A methionine on one of the target's helices lies at the centre of this site, flanked by an exposed β-strand. The target is a CopG-family ribbon-helix-helix protein from Paraburkholderia, possibly a single domain of it, and the binder is a 91-residue minibinder.

Target sequence: MSARKYPTPPASTPPPSARKNKVRIIVSIDPDLLAALDHVATRKGLSRAGTMSLACADLIDREHERR

Starting binder: PSKSDIAELLARLHSILAKIMEGGEATVDISEVLDIVRTLARNAKKLSRANKALLRMYLKMFKAMKVKGSEEGKRMFREVIELIERIVESS

Here is the predicted structure of the unmutated complex.
Amino acid sequence: MSARKYPTPPASTPPPSARKNKVRIIVSIDPDLLAALDHVATRKGLSRAGTMSLACADLIDREHERR
Amino acid sequence: PSKSDIAELLARLHSILAKIMEGGEATVDISEVLDIVRTLARNAKKLSRANKALLRMYLKMFKAMKVKGSEEGKRMFREVIELIERIVESS
Repeated sequence: MSARKYPTPPASTPPPSARKNKVRIIVSIDPDLLAALDHVATRKGLSRAGTMSLACADLIDREHERR
Repeated sequence: PSKSDIAELLARLHSILAKIMEGGEATVDISEVLDIVRTLARNAKKLSRANKALLRMYLKMFKAMKVKGSEEGKRMFREVIELIERIVESS
């Protein structure tokens, strides 16, 4: 007989789907970059995300204009 | 995948990056980001010049991030950067 069979795993064991799926990290932005973004955002009257989106739109427009 | 599917993948990356930028710090599902970037890499021939320019901007943003997490999570983050570099360096 095997005694190993019967310790019940702790109830805190995550469900099987959680074990297969997500790997999470914590990311943070360089404070100097974030401060620079805040200065631009304040000047434009935009949020940080809005300033990023405007910059991306401008970049895309410039790529479409190149010859 | 269609060009519409590529646009959706880029929009999802943008949304994730925008969330990080807005808060200055965020918890990120790096496995989702890696899946998106792997799909873009498999379809690099379908990416326009504008799409690649956008990815170059995203790459700079990713490189400006500090990462905390498991060694697996950190390795996945490095793979994201390496794959985007390969995409934007290919013509």

Every structure and binding change here comes from a computational model, and none is measured. At the start, the binder's first and third helices meet the target's Met52, while its two strands pair with either side of the target's strand. Each variant is built on the working design, the best so far, and succeeds it only if predicted to bind better.

## Variant 1: Gly24 and Ser31

What leucine in place of Gly24 and threonine in place of Ser31 produce is far weaker predicted binding. Gly24, in the loop before the binder's first strand, makes a backbone hydrogen bond with target Ile29, which leucine loses. Thr31 keeps serine's bond to the backbone of target Val23 and also reaches Asn21. The loop is the likelier problem, since glycine adopts backbone angles that other residues resist.

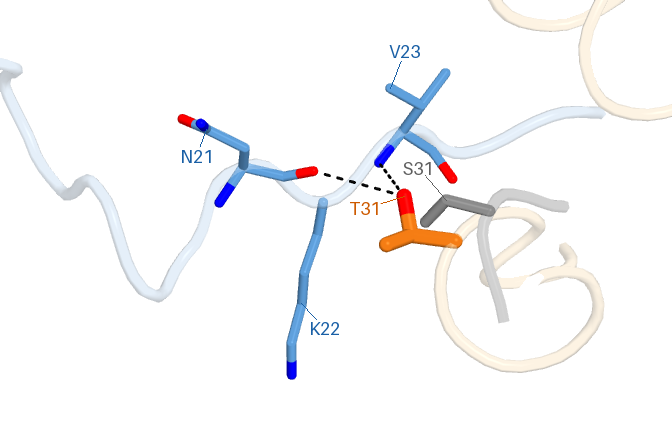
Threonine in place of Ser31 beside target Asn21, Lys22 and Val23, with the old side chain gray, the new one orange and target residues blue. Dashes in these pictures mark polar contacts in a single prediction; the text goes by what most predictions agree on, which may be fewer bonds.

## Variant 2: Glu25 and Ala50

When introduced into this binder, tryptophan in place of Glu25 and asparagine in place of Ala50 are predicted to impair binding severely. Glu25, on the first strand, lies against target Ile26 and Ser28, while Ala50, on the third helix, only grazes the target. The model cannot place this variant reliably, so there are no new contacts to explain the loss.

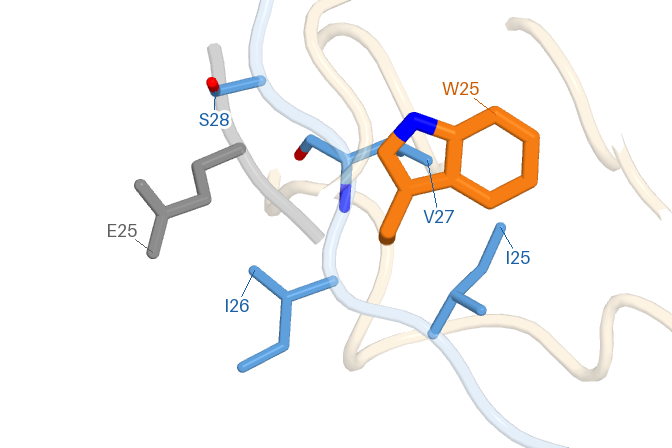
Tryptophan in place of Glu25, laid onto the earlier design's pose, with target Ile25 through Ser28.

## Variant 3: His14 and Lys66

According to the prediction, the variant with arginine in place of His14 and glutamate in place of Lys66 binds worse than the working design. His14, on the first helix, rests against target Met52, Ser53 and Cys56 and hydrogen-bonds to Ser53. Arginine keeps Met52 and Cys56 but loses the serine, perhaps because it is too long for this close fit. Glu66 preserves the second strand's backbone bond with target Ser28, though its reversed charge may also contribute.

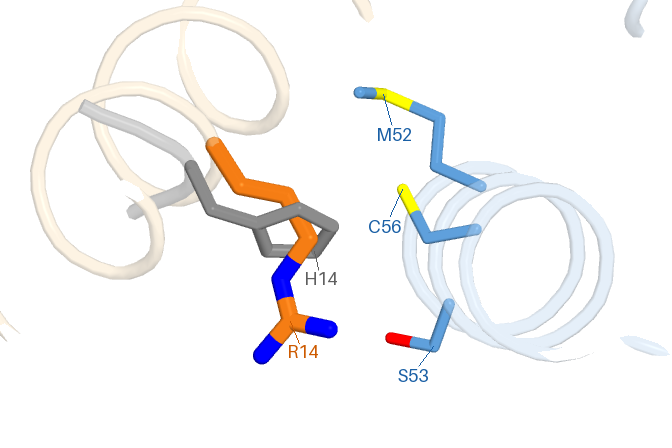
Arginine in place of His14, with target Met52, Ser53 and Cys56.

## Variant 4: Gly23 and Phe77

With alanine in place of Gly23 and arginine in place of Phe77, the binder is expected to bind much more loosely. Gly23 ends the first helix near target Arg48, and Phe77, on the fourth helix, covers target Ile25. No trustworthy complex emerges. A charge beside that nonpolar isoleucine could be costly, as could restricting the backbone where the helix ends.

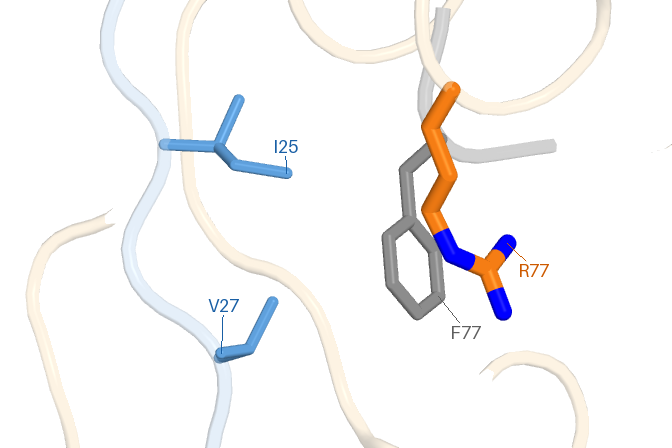
Arginine in place of Phe77, with target Ile25 and Val27.

## Variant 5: Met57 and Met61

With leucine in place of Met57 and isoleucine in place of Met61, predicted affinity for the target rises. Both sit on the third helix and keep their partners, target Leu59 and Met52 respectively. Binder Tyr58 now meets Met52 as well, while Ala18 leaves it. Branched side chains are less flexible than methionine and may give this nonpolar face a firmer shape, although neither replacement is tested alone. Both carry forward into the working design.

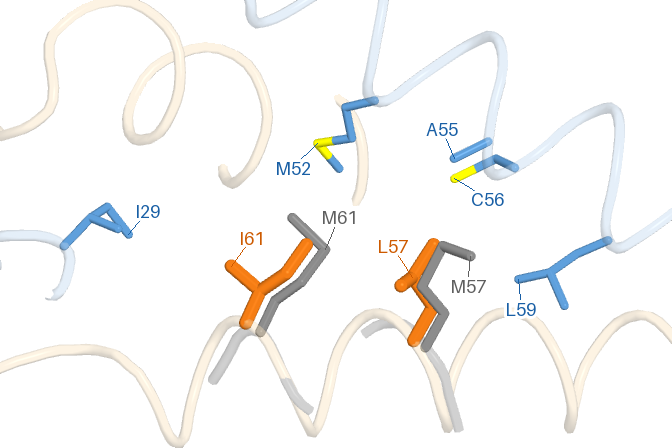
Leucine in place of Met57 and isoleucine in place of Met61, with target Ile29, Met52, Ala55, Cys56 and Leu59.

## Variant 6: Val28 and Leu57

Leucine in place of Val28 and phenylalanine in place of Leu57 produce essentially unaltered binding in the model. Leu28, on the first strand, retains the backbone bond with target Ile25 and the contact with Val27, and adds packing against Ile25. Phe57 spreads beyond target Leu59 to Met52 and Cys56. Larger nonpolar groups seem to fit, but the added contact brings no net gain, and neither is kept.

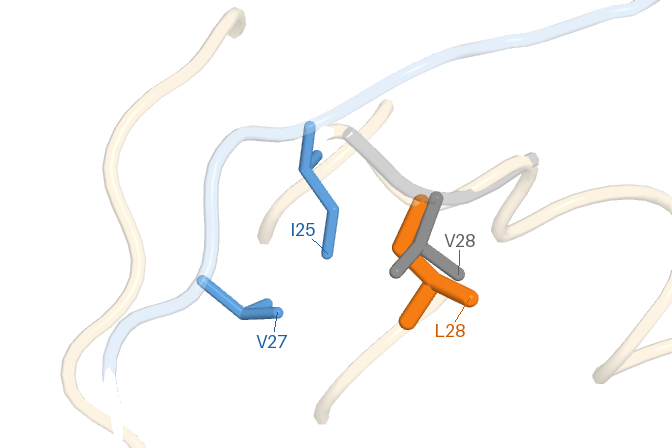
Leucine in place of Val28, with target Ile25 and Val27.

## Variant 7: Arg49 and Gly69

Introducing leucine in place of Arg49 and isoleucine in place of Gly69 greatly impairs modelled binding. Arg49, on the third helix, forms a salt bridge with target Glu63 and hydrogen-bonds to its backbone. Leucine can do neither and hardly reaches it. Ile69, in the loop after the second strand, gains packing on target Ile25 and Ile26. The lost polar anchor is a plausible cause, though the loop may also need its glycine.

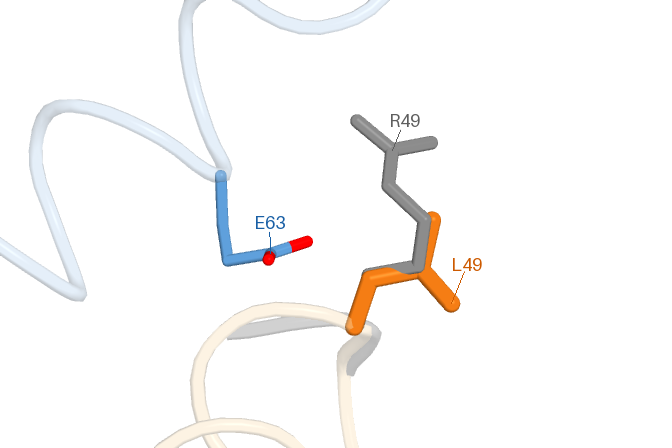
Leucine in place of Arg49, with target Glu63.

## Variant 8: Glu22 and Tyr58

The variant with isoleucine in place of Glu22 and alanine in place of Tyr58 is predicted to bind far worse than the working design. Glu22, late in the first helix, hydrogen-bonds to the backbone of target Arg48 and Ala49, an arrangement suited to a carboxylate. Isoleucine keeps the bond made by its own backbone but loses those of the side chain. Ala58 no longer reaches target Met52, and binder His14 loses Met52 and Ser53. Either replacement could be responsible.

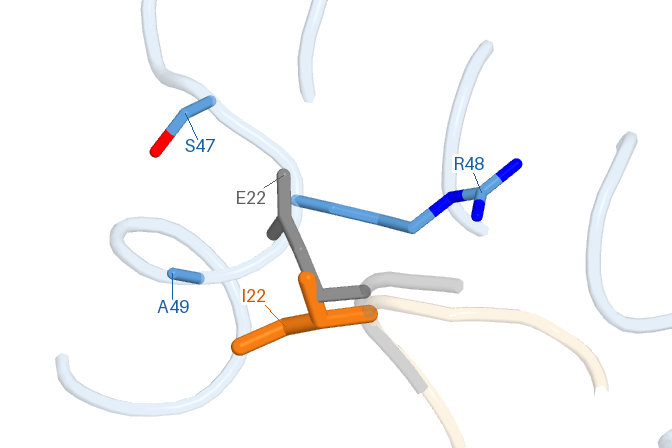
Isoleucine in place of Glu22, with target Ser47, Arg48 and Ala49.

## Variant 9: Leu57 and Glu72

With tyrosine in place of Leu57 and lysine in place of Glu72, the binder is expected to bind about as before. Tyr57 trades target Leu59 for Met52 and Cys56, again suggesting room for a ring. Lys72, on the fourth helix, leans on target Val23 just as glutamate does, so that contact probably depends little on charge. The working design stays unchanged.

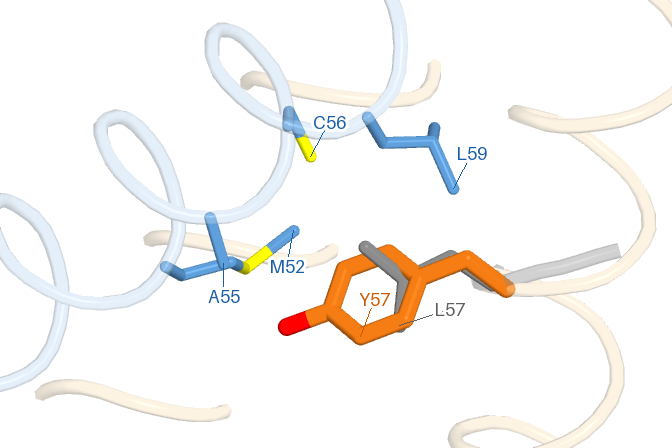
Tyrosine in place of Leu57, with target Met52, Ala55, Cys56 and Leu59.

## Variant 10: Gly24 and Ser31

With tyrosine in place of Gly24 and aspartate in place of Ser31, computed affinity falls sharply. Tyr24 touches target Leu34 but, like leucine earlier, gives up the backbone bond with Ile29. Nearby, binder Glu22 loses its bonds to the backbone of target Arg48 and Ala49. Asp31 still bonds to target Val23 and adds packing there and on Lys22. The recurring loss points toward glycine, though position 31 changes both times too.

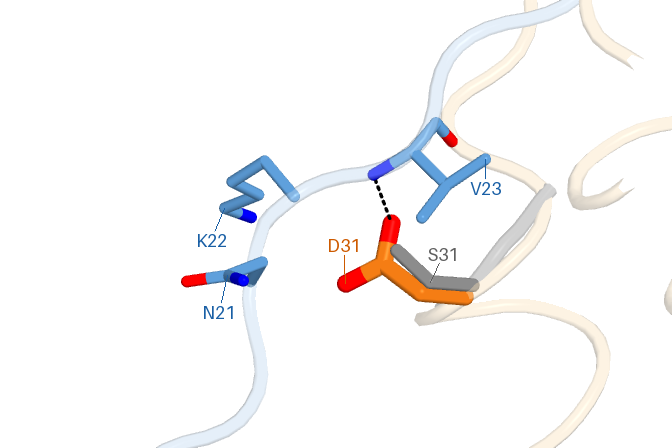
Aspartate in place of Ser31, with target Asn21, Lys22 and Val23.

## Variant 11: Ala26 and Ala53

What serine in place of Ala26 and glutamate in place of Ala53 produce is much weaker predicted binding. Ser26 keeps the first strand's backbone bond with target Val27, though its hydroxyl may suit that nonpolar neighbour poorly. Glu53, on the third helix, retains contact with target Leu59 and Glu63 but brings a negative charge close to the latter. Repulsion between the glutamates is a reasonable suspect.

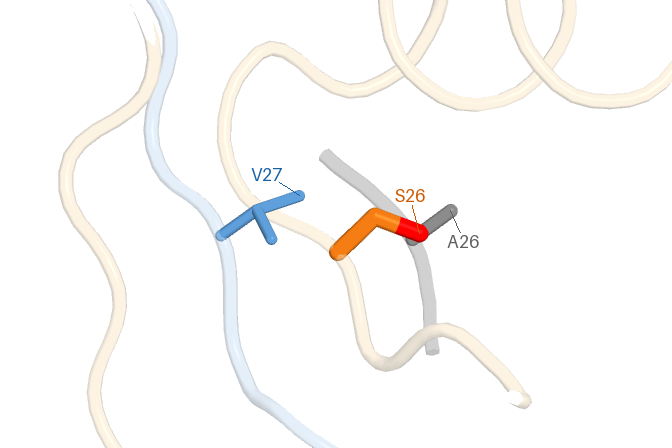
Serine in place of Ala26, with target Val27.

## Variant 12: Leu17 and Lys68

Once introduced, phenylalanine in place of Leu17 and arginine in place of Lys68 are expected to impair binding greatly. Phe17, on the first helix, still meets target Met52, and Arg68 keeps the second strand's backbone bond with target Ile26. These local contacts do not explain the drop. Elsewhere, binder Arg49 loses its salt bridge with target Glu63, hinting that the added bulk shifts the fit.

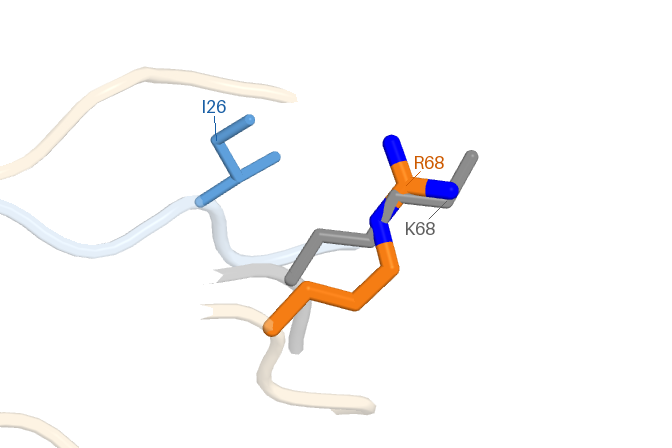
Arginine in place of Lys68, with target Ile26.

## Variant 13: Ala26 and Arg49

According to the prediction, the variant with leucine in place of Ala26 and lysine in place of Arg49 binds far worse than the working design. Leu26 maintains the backbone bond with target Val27. Lys49 preserves the positive charge, yet loses both the salt bridge and the hydrogen bond to target Glu63. Arginine's longer reach and forked end may be what this contact requires, although an effect of Leu26 cannot be excluded.

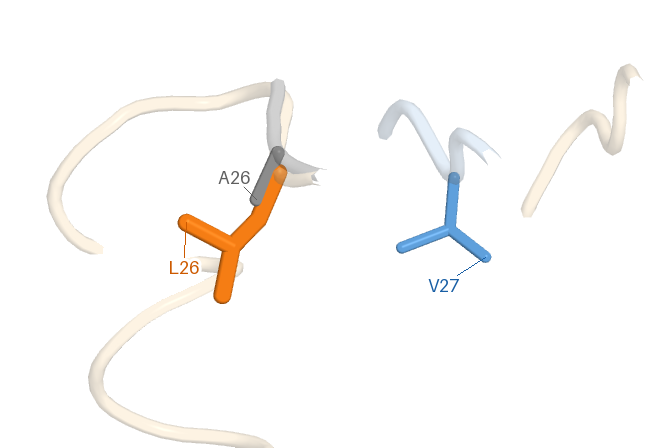
Leucine in place of Ala26, with target Val27.

## Variant 14: Glu25 and Lys74

With aspartate in place of Glu25 and phenylalanine in place of Lys74, the binder is predicted to bind more loosely. The shorter Asp25 keeps target Ile26 but lets go of Ser28, and binder Glu22 loses its side-chain bonds to the target backbone. On the fourth helix, lysine only brushes target Ile25, and Phe74 finds no lasting contact. Reduced reach across the target's strand may be part of the cost.

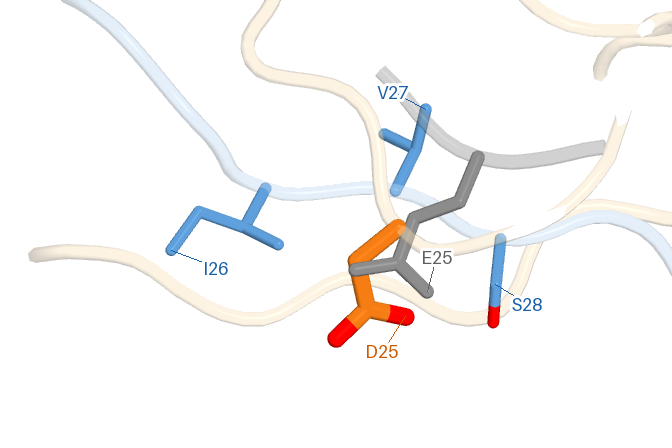
Aspartate in place of Glu25, with target Ile26, Val27 and Ser28.

## Variant 15: Lys66 and Lys68

With methionine in place of Lys66 and leucine in place of Lys68, predicted affinity falls steeply. These lysines on the second strand pair through their backbones with target Ser28 and Ile26. The new residues could in principle do the same, but the model finds no dependable arrangement, leaving the cause unresolved.

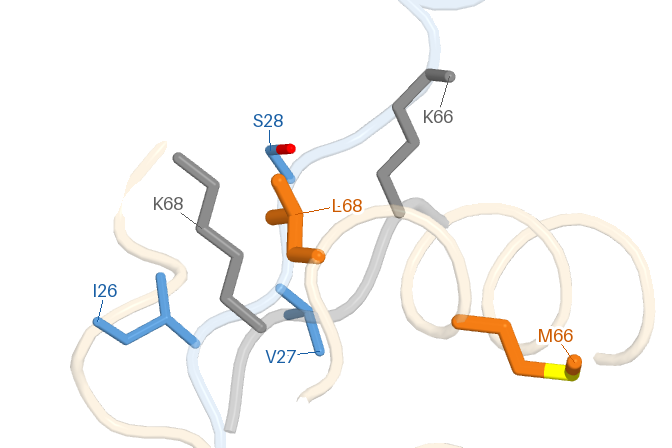
Methionine in place of Lys66 and leucine in place of Lys68, laid onto the earlier design's pose, with target Ile26, Val27 and Ser28.

## Variant 16: Met21 and Glu25

Valine in place of Met21 and arginine in place of Glu25 produce tighter predicted binding. On the first helix, methionine reaches target Ile29 and Leu37, whereas the compact valine sits against Arg48 and Met52. Arg25 spans target Ile26 and Ser28 as glutamate does, and binder Leu57 gains target Ala55. A closer fit between the helices may be the reason, but the credit belongs to the pair. Both join the working design.

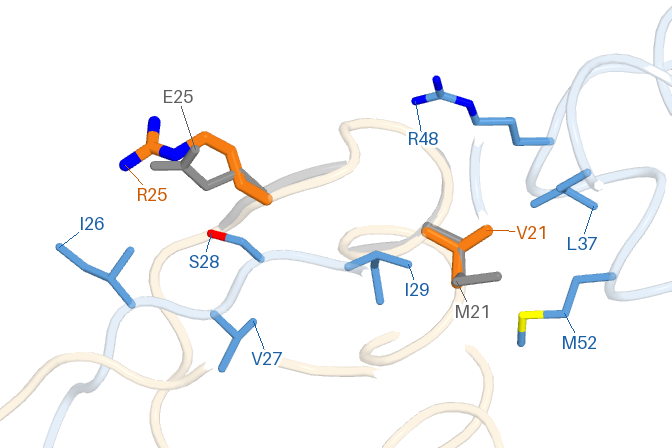
Valine in place of Met21 and arginine in place of Glu25, with target Ile26 through Ile29, Leu37, Arg48 and Met52.

## Variant 17: Ile20 and Ala64

When introduced together, alanine in place of Ile20 and serine in place of Ala64 have little effect on modelled binding. Ala20, on the first helix, loses most of isoleucine's contact with target Val27 and Ile29. Ser64, ending the third helix, keeps the backbone bond with target Asp30. The isoleucine's packing appears dispensable here, unless serine compensates. Neither replacement is adopted.

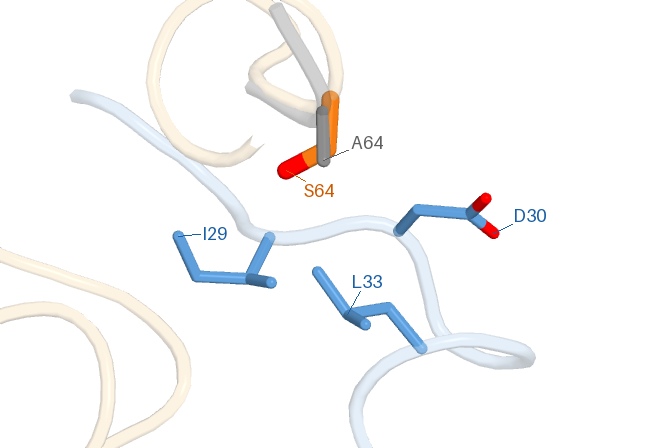
Serine in place of Ala64, with target Ile29, Asp30 and Leu33.

## Variant 18: Ala26 and Val67

The variant with methionine in place of Ala26 and leucine in place of Val67 is predicted to bind much like the working design, which is retained. Met26 holds the backbone bond with target Val27, while Leu67, on the second strand, shifts from target Ile25 to Val27. Position 26 can apparently accept a long side chain, so size alone is unlikely to explain the earlier losses involving it.

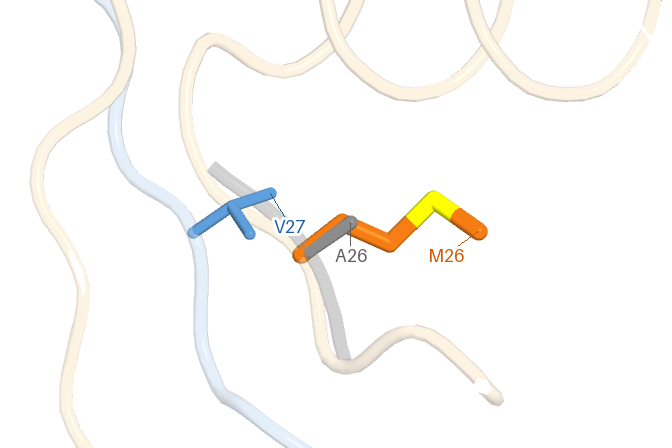
Methionine in place of Ala26, with target Val27.

## What the target wants

The best design is variant 16, which carries Val21, Arg25, Leu57 and Ile61. It is predicted to bind better than the starting binder, with a confidently modelled interface.

Final binder: PSKSDIAELLARLHSILAKIVEGGRATVDISEVLDIVRTLARNAKKLSRANKALLRLYLKIFKAMKVKGSEEGKRMFREVIELIERIVESS

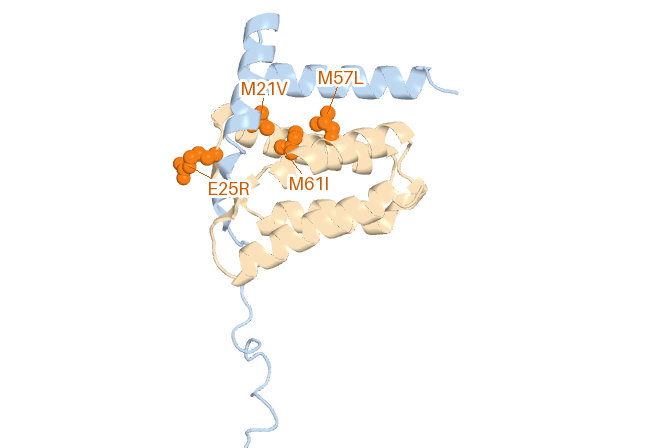
The whole final complex, with the target pale blue, the binder pale orange and side chains that differ from the start as orange spheres.

Because replacements come in pairs, preferences at single positions remain inferences. The predictions favor a binder that clasps the target's strand from both sides, with backbone bonds from binder positions 24, 26, 28 and 30 on one side and 64, 66 and 68 on the other. They favor keeping glycine at 24, the lysines at 66 and 68, and Phe77 over target Ile25. Position 25 does best with a long, flexible side chain, arginine or glutamate.

Around target Met52, the model prefers aliphatic side chains: binder Leu17, Val21, Leu57 and Ile61. Position 57 also tolerates aromatic rings, without evident gain. The favored polar anchors are binder His14 to target Ser53, Glu22 to the backbone of target Arg48 and Ala49, and Arg49 to target Glu63.

The predictions argue against bulky residues in place of the loop glycines, a negative charge facing target Glu63, a charge in place of Phe77, and lysine as a stand-in for Arg49. In these models, extra nonpolar contact does not make up for a lost hydrogen bond or salt bridge at those anchors.